User: The target is an MDMPI C-terminal domain-containing protein from Streptomyces: MTYAQSGVRRHVARHQVQEAAVHAFDAQLATGTPQPVPAVVAVDGIAEFIGISHGTAGPWLHEPARIGLHAAEGESWLVDVTESGSHLIDGPHETDADLHGSASNLLLALHGRLPLDNLRSEGDRATLENLVNWPDLD
The starting design is an 89-residue minibinder: SMSKFERAVDATVNLFNPQSASARAYREYMEAMGELSEEEKEILREAAEELLAVMEEEGLSGFEEMREAFLKILKERIGEEKLEELLRR

In silico complex, binder last:
């Protein structure tokens, strides 16, 4: 049984959809049948997670960096991480590191639910590790 | 002084509780489950499925309320003597 979505039909409801999907993954894991986050939800969730730079992750306590996230479904995001948080930027730009995988795996990794080794990484690995461990800061 | 099984019980409850679910709760859950036998994991997974149903039906909230329900389900499923043995180890 999966979590029912909230009946709220606003932008708050969109955030709740992402949170519910990650929580459903946790419940599926604990009951032995984890499933990928649906691609449409995951793609939307990545953009929303990155854009909410102050609410969930806290300050970036490392060297500023530019990171590329590349979904197998075709979408890509270019992310600046600085002392003011994470911000989506328009590209193309040179990156310090790049991370490739399904949208589900990217979202789960951003939420700290997937080891970095489950994804293909390029460039500065320490920066990618800092990114996926960011939810545990403070 | 907590047993491996009891630690896994608590980690499961933390993972299910929306107020405590986090990347840290996930890592602790994976570590706790990794220390258990396949039989112990299966016991917890089956009881956890029932816990989810009870949580949704009864609107359980908070760690203690959910933990009490989980232990009750476990006791009903495997019996008090077996549960006490697992919690003691």
């Amino acid at each position: 049984m999966t979590y029912a979505q909230s009946g709220v039909r606003r932008h708050v409801a969109r955030h709740q959809v992402q949170e519910a999907a990650v929580h459903a993954f946790d419940a599926q894991l604990a009951t032995g049948t984890p499933q990928p986050v649906p691609a449409v939800v995951a793609v939307d969730g990545i953009a929303e997670f990155i854009g909410i730079s102050h609410g969930t992750a806290g300050p970036w306590l490392h060297e500023p960096a530019r990171i590329g996230l590349h979904a197998a479904e075709g979408e890509s995001w270019l992310v600046d991480v600085t002392e003011s948080g994470s911000h989506l930027i328009d590209g193309p730009h040179e990156t310090d590191a790049d991370l490739h995988g399904s949208a589900s795996n990217l979202l789960l990794a951003l939420h700290g639910r997937l080891p970095l080794d489950n994804l293909r990484s390029e460039g500065d690995r320490a920066t990618l590790e800092n990114l996926v461990n960011w939810p545990d800061l403070d | 002084s907590m047993s491996k099984f009891e630690r896994a019980v608590d980690a499961t409850v933390n993972l299910f509780n929306p107020q405590s679910a986090s990347a840290r709760a996930y890592r602790e859950y994976m570590e706790a489950m990794g220390e258990l036998s396949e039989e112990e994991k299966e016991i917890l997974r089956e009881a956890a499925e029932e816990l989810l149903a009870v949580m949704e039906e009864e609107g359980l909230s908070g760690f203690e309320e959910m933990r009490e329900a989980f232990l009750k389900i476990l006791k009903e499923r495997i019996g008090e003597e077996k549960l006490e043995e697992l919690l003691r180890r």
What does the site look like?

Advisor: It includes a helical stretch of the target bearing His23, Asp26, Ala27, Leu29, Ala30 and Thr31, along with loops around Arg113 and Pro135. The binder meets it with three helices. All the structures and effects described here are computed predictions, plausible but unconfirmed by measurement.

User: What happens to binding in the L15T variant?

Advisor: It likely goes down sharply. Leu15, on the binder's first helix, rests against the target's Asp26, and with threonine there the binder has no reliable predicted placement. The shorter, more polar side chain may be unable to cover the same surface. The starting design remains the running best.

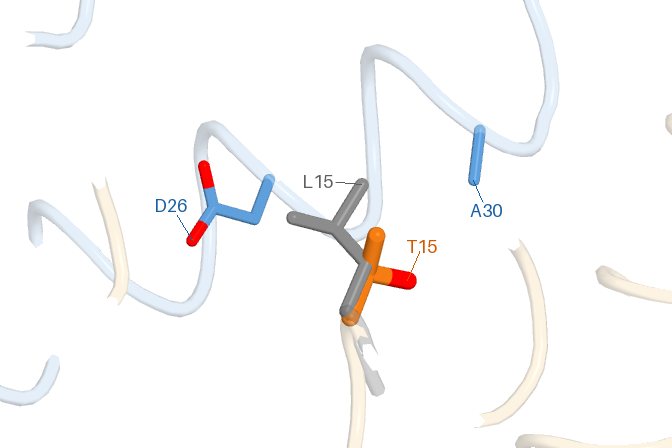
L15T laid onto the earlier design's pose, with the old side chain in gray, the new one in orange and the target's Asp26 and Ala30 in blue. Here and below, any dashes link polar atoms that lie close in one sampled model; some don't hold up in repeat predictions, and the text doesn't count them.

User: Would L15S tighten or loosen the grip on the target?

Advisor: Loosen it greatly, by the prediction. Serine is smaller still, and again no dependable arrangement emerges. Together, these trials suggest that a small hydroxyl side chain cannot replace leucine's hydrocarbon bulk beside the target's Asp26.

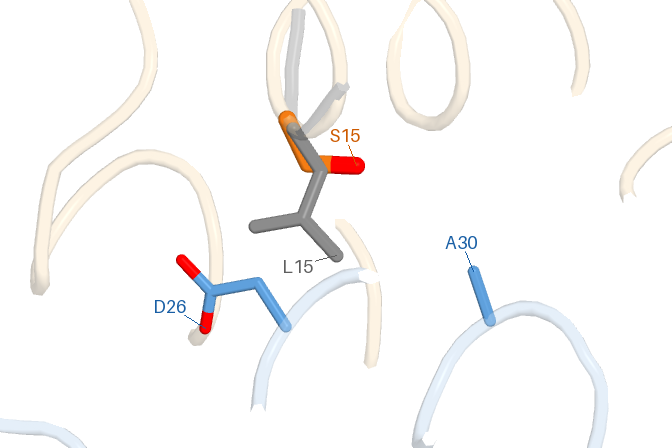
L15S overlaid on the earlier pose, near the target's Asp26 and Ala30.

User: Gain, loss or no change from R45W?

Advisor: A predicted loss. Arg45, on the binder's third helix, lies against the target's Thr31, while the tryptophan variant cannot be placed with confidence. A broad, rigid ring may fit poorly where a flexible chain can follow the surface.

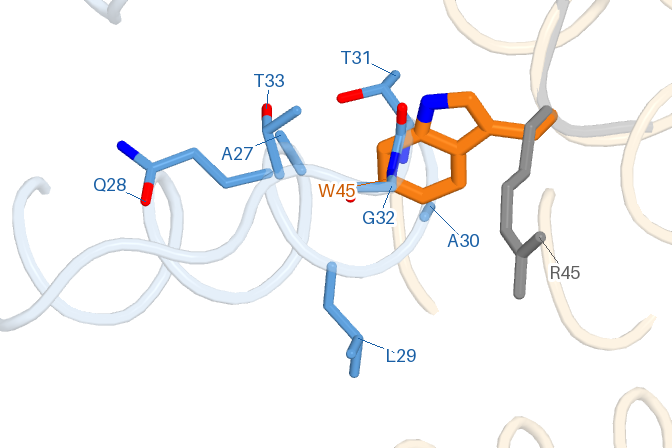
R45W overlaid on the earlier pose, with target residues Ala27 through Thr33.

User: What would you expect if Y29W were applied to the binder?

Advisor: Expect roughly unchanged binding. Tyr29, on the binder's second helix, sits against the target's Leu29 and Ala30, and tryptophan does the same. Either aromatic ring seems able to cover this nonpolar patch, so the tyrosine hydroxyl is probably dispensable. With no clear gain, Tyr29 stays.

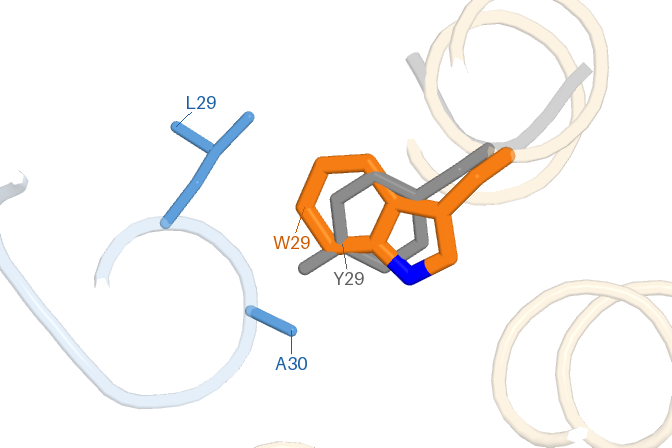
Y29W beside the target's Leu29 and Ala30.

User: Is binding to the target worse or better with E49W?

Advisor: Worse, according to the prediction. Glu49, on the binder's third helix, only grazes the target's Thr31, and with tryptophan the binder's position becomes uncertain. So faint a contact explains little, though the large ring may be hard to accommodate.

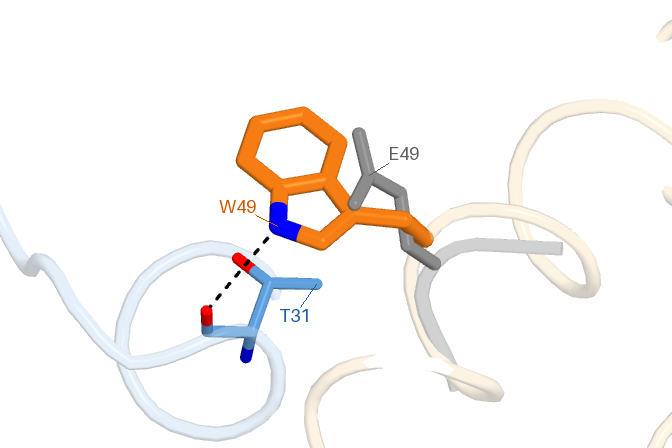
E49W near the target's Thr31.

User: Would R45L be a step backward for this binder?

Advisor: Yes, predicted binding worsens greatly. The binder's Arg45 leans on the target's Thr31, but leucine yields no trustworthy complex. Since tryptophan also fares badly, hydrophobicity seems a poor substitute for arginine's flexible reach or its charge. The starting design is still the running best.

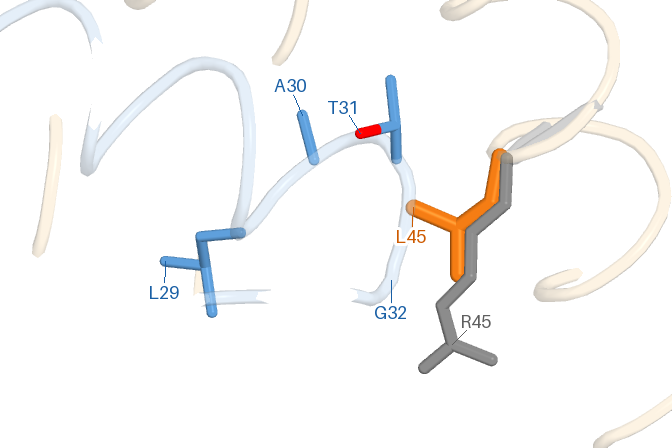
R45L overlaid on the earlier pose, with target residues Leu29 through Gly32.

User: What happens to binding with A23R?

Advisor: It likely goes up a great deal. Ala23, on the binder's second helix, touches only the target's Pro135. Arginine keeps that contact, lies against the target's His111 and Asp136, and hydrogen-bonds to the target backbone at Leu110 and Val132, while its own backbone bonds to the target's Asp138. Its long chain ends in hydrogen-bond donors suited to backbone carbonyls, which plausibly helps settle this particular design. The A23R variant becomes the running best.

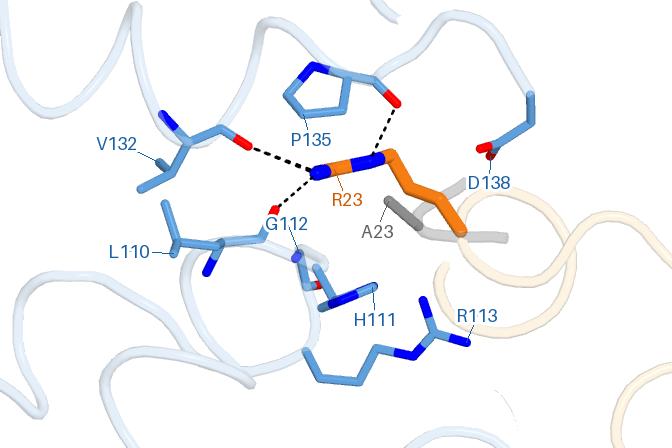
A23R among target residues Leu110 through Arg113, Val132, Pro135 and Asp138.

User: On that background, would L15F tighten or loosen the grip?

Advisor: It is predicted to loosen it considerably. Leucine contacts the target's Asp26, and phenylalanine extends to its Leu29 and Ala30 as well. Elsewhere, the backbone of binder Pro18 gains a hydrogen bond to target His23 and binder Arg23 meets target Gly112, but binder Tyr29 loses touch with target Leu29. The new ring may intrude on the patch that the tyrosine covers, so added contacts need not mean a better fit. Leu15 stays.

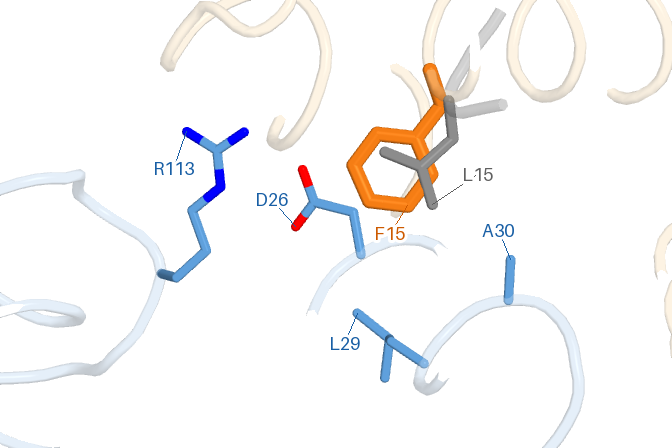
L15F with the target's Asp26, Leu29, Ala30 and Arg113.

User: Gain, loss or no change from E49K?

Advisor: A predicted gain. In the running best, the binder's Glu49 rests against the target's Thr31, and so does lysine, so the contacts do not explain the difference. A positive charge may better suit a target rich in acidic residues, although no new salt bridge appears. The running best now carries A23R/E49K.

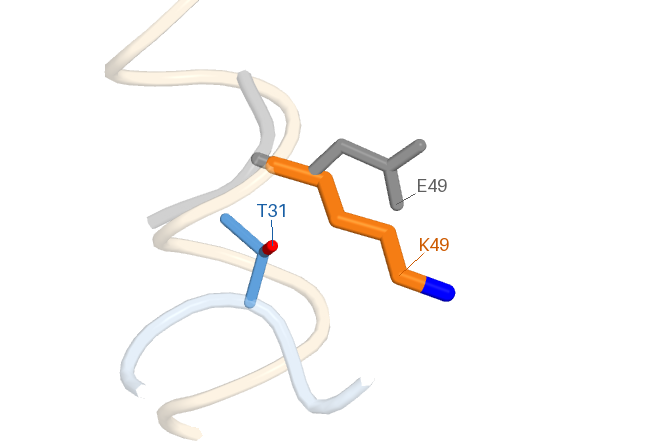
E49K beside the target's Thr31.

User: What would you expect from Y26W?

Advisor: Expect much weaker binding, probably. Tyr26, on the binder's second helix, nestles against the target's Leu29, Gly112 and Arg113 and hydrogen-bonds to the Arg113 backbone, bridging the target's helix and loop. The tryptophan variant finds no convincing placement. Its ring is larger and has no hydroxyl, and either difference could spoil the fit.

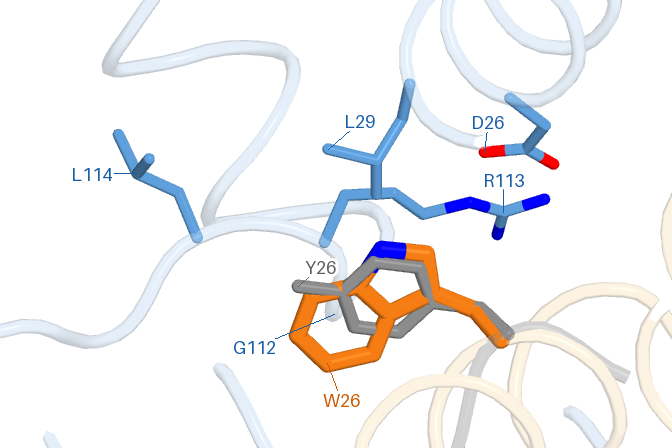
Y26W with the target's Asp26, Leu29, Gly112, Arg113 and Leu114.

User: Is binding worse or better with Y29L?

Advisor: Far worse, as modelled. The binder's Tyr29 covers the target's Leu29 and Ala30, whereas leucine leaves the arrangement of the complex in doubt. Tryptophan is tolerated here in the starting design, which suggests that the patch needs a broad aromatic face and that being nonpolar is not enough.

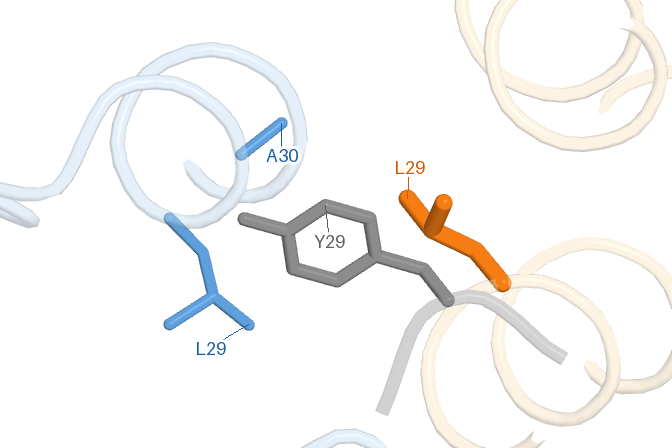
Y29L near the target's Leu29 and Ala30.

User: Would Y26T be a step backward?

Advisor: Yes, a large one in predicted binding. Threonine hydrogen-bonds to the target's Asp26 and Arg113 and still leans on the latter, but it gives up tyrosine's contacts with target Leu29 and Gly112 and the bond to the Arg113 backbone. Nearby, binder Tyr29 gains a hydrogen bond to the backbone of target Leu29, binder Met30 touches that same leucine, and the backbone of binder Ser22 loses its bond to target Arg113. The new polar contacts apparently cannot make up for the ring. A23R/E49K remains the running best.

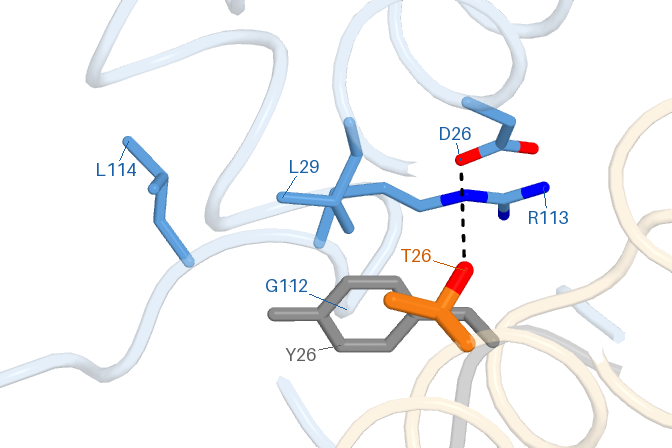
Y26T among the target's Asp26, Leu29, Gly112, Arg113 and Leu114.

User: What happens to binding in the F16I variant?

Advisor: It likely goes up. Phe16, on the binder's first helix, lies over the target's Ala27 and Ala30, and its backbone hydrogen-bonds to the target's His23. Isoleucine keeps only the Ala27 contact, and the bond from binder Ser22 to target Arg113 also disappears. These losses do not account for the gain, though a more compact side chain may sit more comfortably against the target's helix. The running best becomes F16I/A23R/E49K.

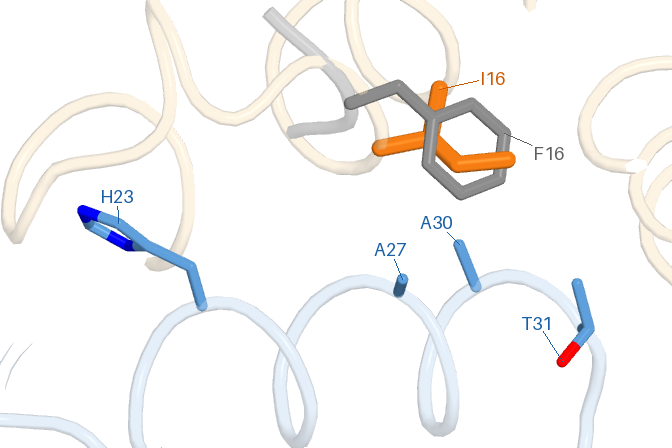
F16I with the target's His23, Ala27, Ala30 and Thr31.

User: Would R23S tighten or loosen the grip?

Advisor: Neither, the prediction suggests. The binder's Arg23 now hydrogen-bonds to the target backbone at Leu110, Val132 and Pro135 and lies against the target's His111, Gly112 and Pro135. Serine touches only Gly112. Binder Tyr26 loses its contact with that glycine, while binder Arg24 gains a salt bridge to target Asp138, which may offset the losses. Arg23 is retained.

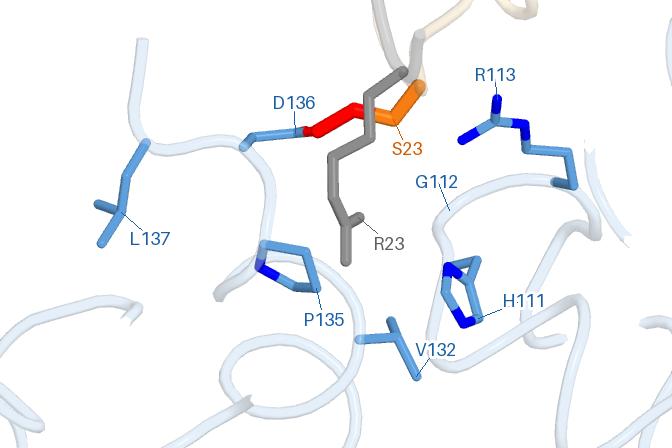
R23S with target residues including His111, Gly112, Val132 and Pro135.

User: Gain, loss or no change from R23A, which restores the starting residue?

Advisor: No real change is predicted. Alanine gives up arginine's hydrogen bonds and rests against the target's Gly112 and Asp136. Binder Tyr26 again parts from target Gly112, and binder Arg27 gains a salt bridge to target Asp136. Arginine's large advantage in the starting design therefore seems to depend on context: with F16I/E49K present, the interface may hold well enough without it. The running best keeps Arg23.

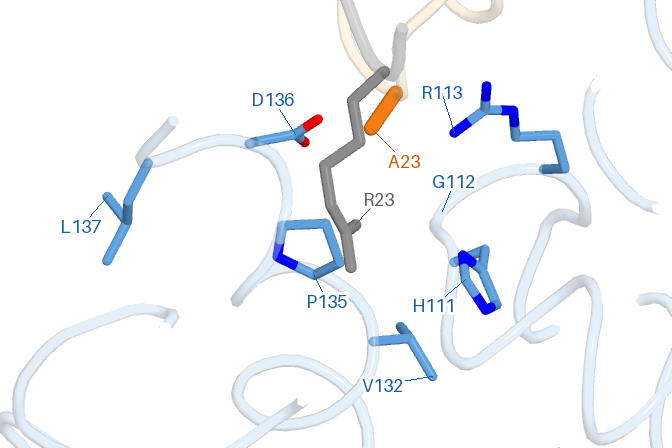
R23A with target residues including His111, Gly112, Pro135 and Asp136.

User: What would you expect if R24Y were applied?

Advisor: Expect about the same binding. Arg24, on the binder's second helix, only brushes the target's Asp138, and tyrosine makes no lasting contact with the target. Binder Arg23 also stops resting against target Pro135, at no evident cost. Position 24 seems peripheral in this design, and the change is not carried forward.

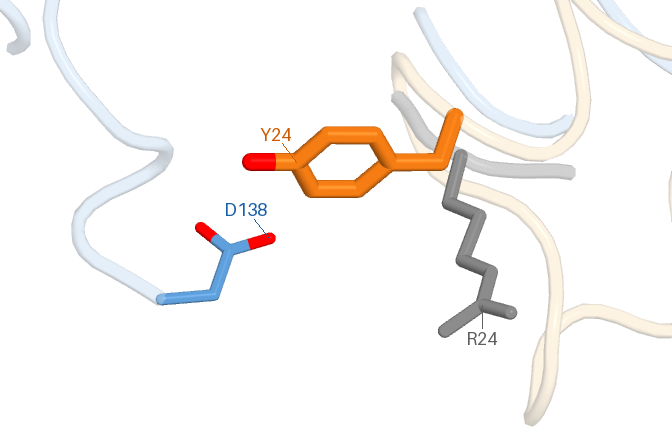
R24Y with the target's Asp138.

User: Is binding worse or better with Y26R?

Advisor: Worse, by the prediction. Arginine preserves both the contact with the target's Arg113 and the hydrogen bond to its backbone, but loses those with target Leu29 and Gly112. Binder Leu15 now reaches target Leu29 and Ala30, and binder Ala21 meets target Asp26, without making up the difference. The hydrogen bond alone thus appears insufficient, and the fit of tyrosine's ring probably matters too.

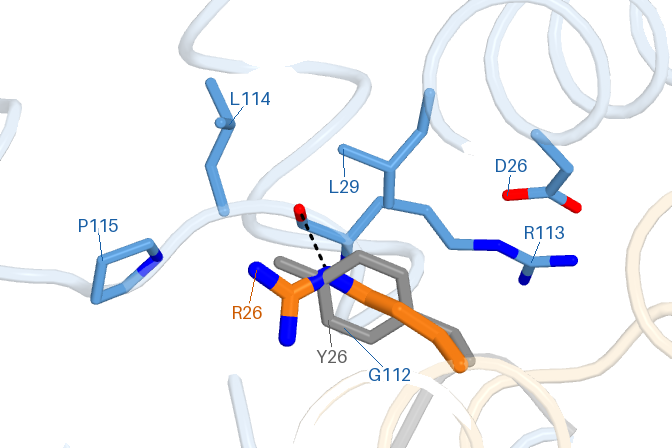
Y26R with the target's Asp26, Leu29 and Gly112 through Pro115.

User: Which design comes out best overall?

Advisor: F16I/A23R/E49K, which has a confidently modelled interface and is predicted to bind far better than the start. Its sequence is: SMSKFERAVDATVNLINPQSASRRAYREYMEAMGELSEEEKEILREAAKELLAVMEEEGLSGFEEMREAFLKILKERIGEEKLEELLRR

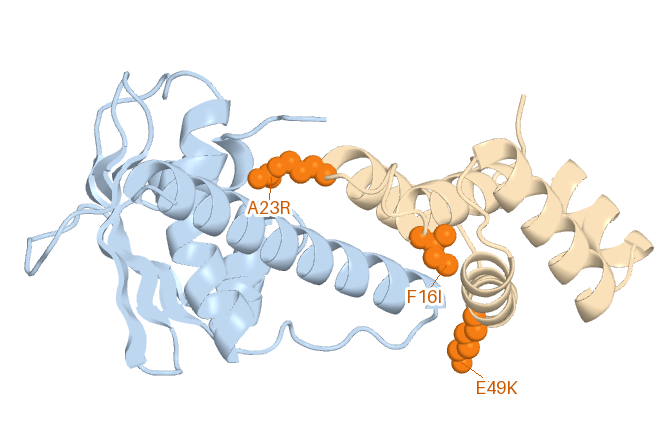
The whole final complex, with the target in pale blue, the binder in pale orange and the F16I/A23R/E49K side chains as orange spheres.

User: What does this target want from a binder?

Advisor: The predictions favor a closely fitted core of binder residues: leucine at 15 against target Asp26, tyrosine at 26 between target Leu29 and the Gly112 to Arg113 loop, and an aromatic ring at 29 over target Leu29 and Ala30. Beside these, they prefer isoleucine to phenylalanine at 16, facing target Ala27, and long, flexible, positive side chains near target Thr31, namely arginine at 45 and lysine at 49.

Arginine at binder position 23 reaches the target backbone and greatly helps the starting design, but alanine or serine does about as well once F16I/E49K is present. Binder Arg27 forms a salt bridge with target Asp138, though no trial isolates its worth, and position 24 tolerates tyrosine.

The predictions argue against small polar residues or phenylalanine at 15, replacing the tyrosine at 26, leucine at 29, hydrophobic replacements at 45 and tryptophan at 49. They favor side chains of the right size and shape over those that simply touch more of the target.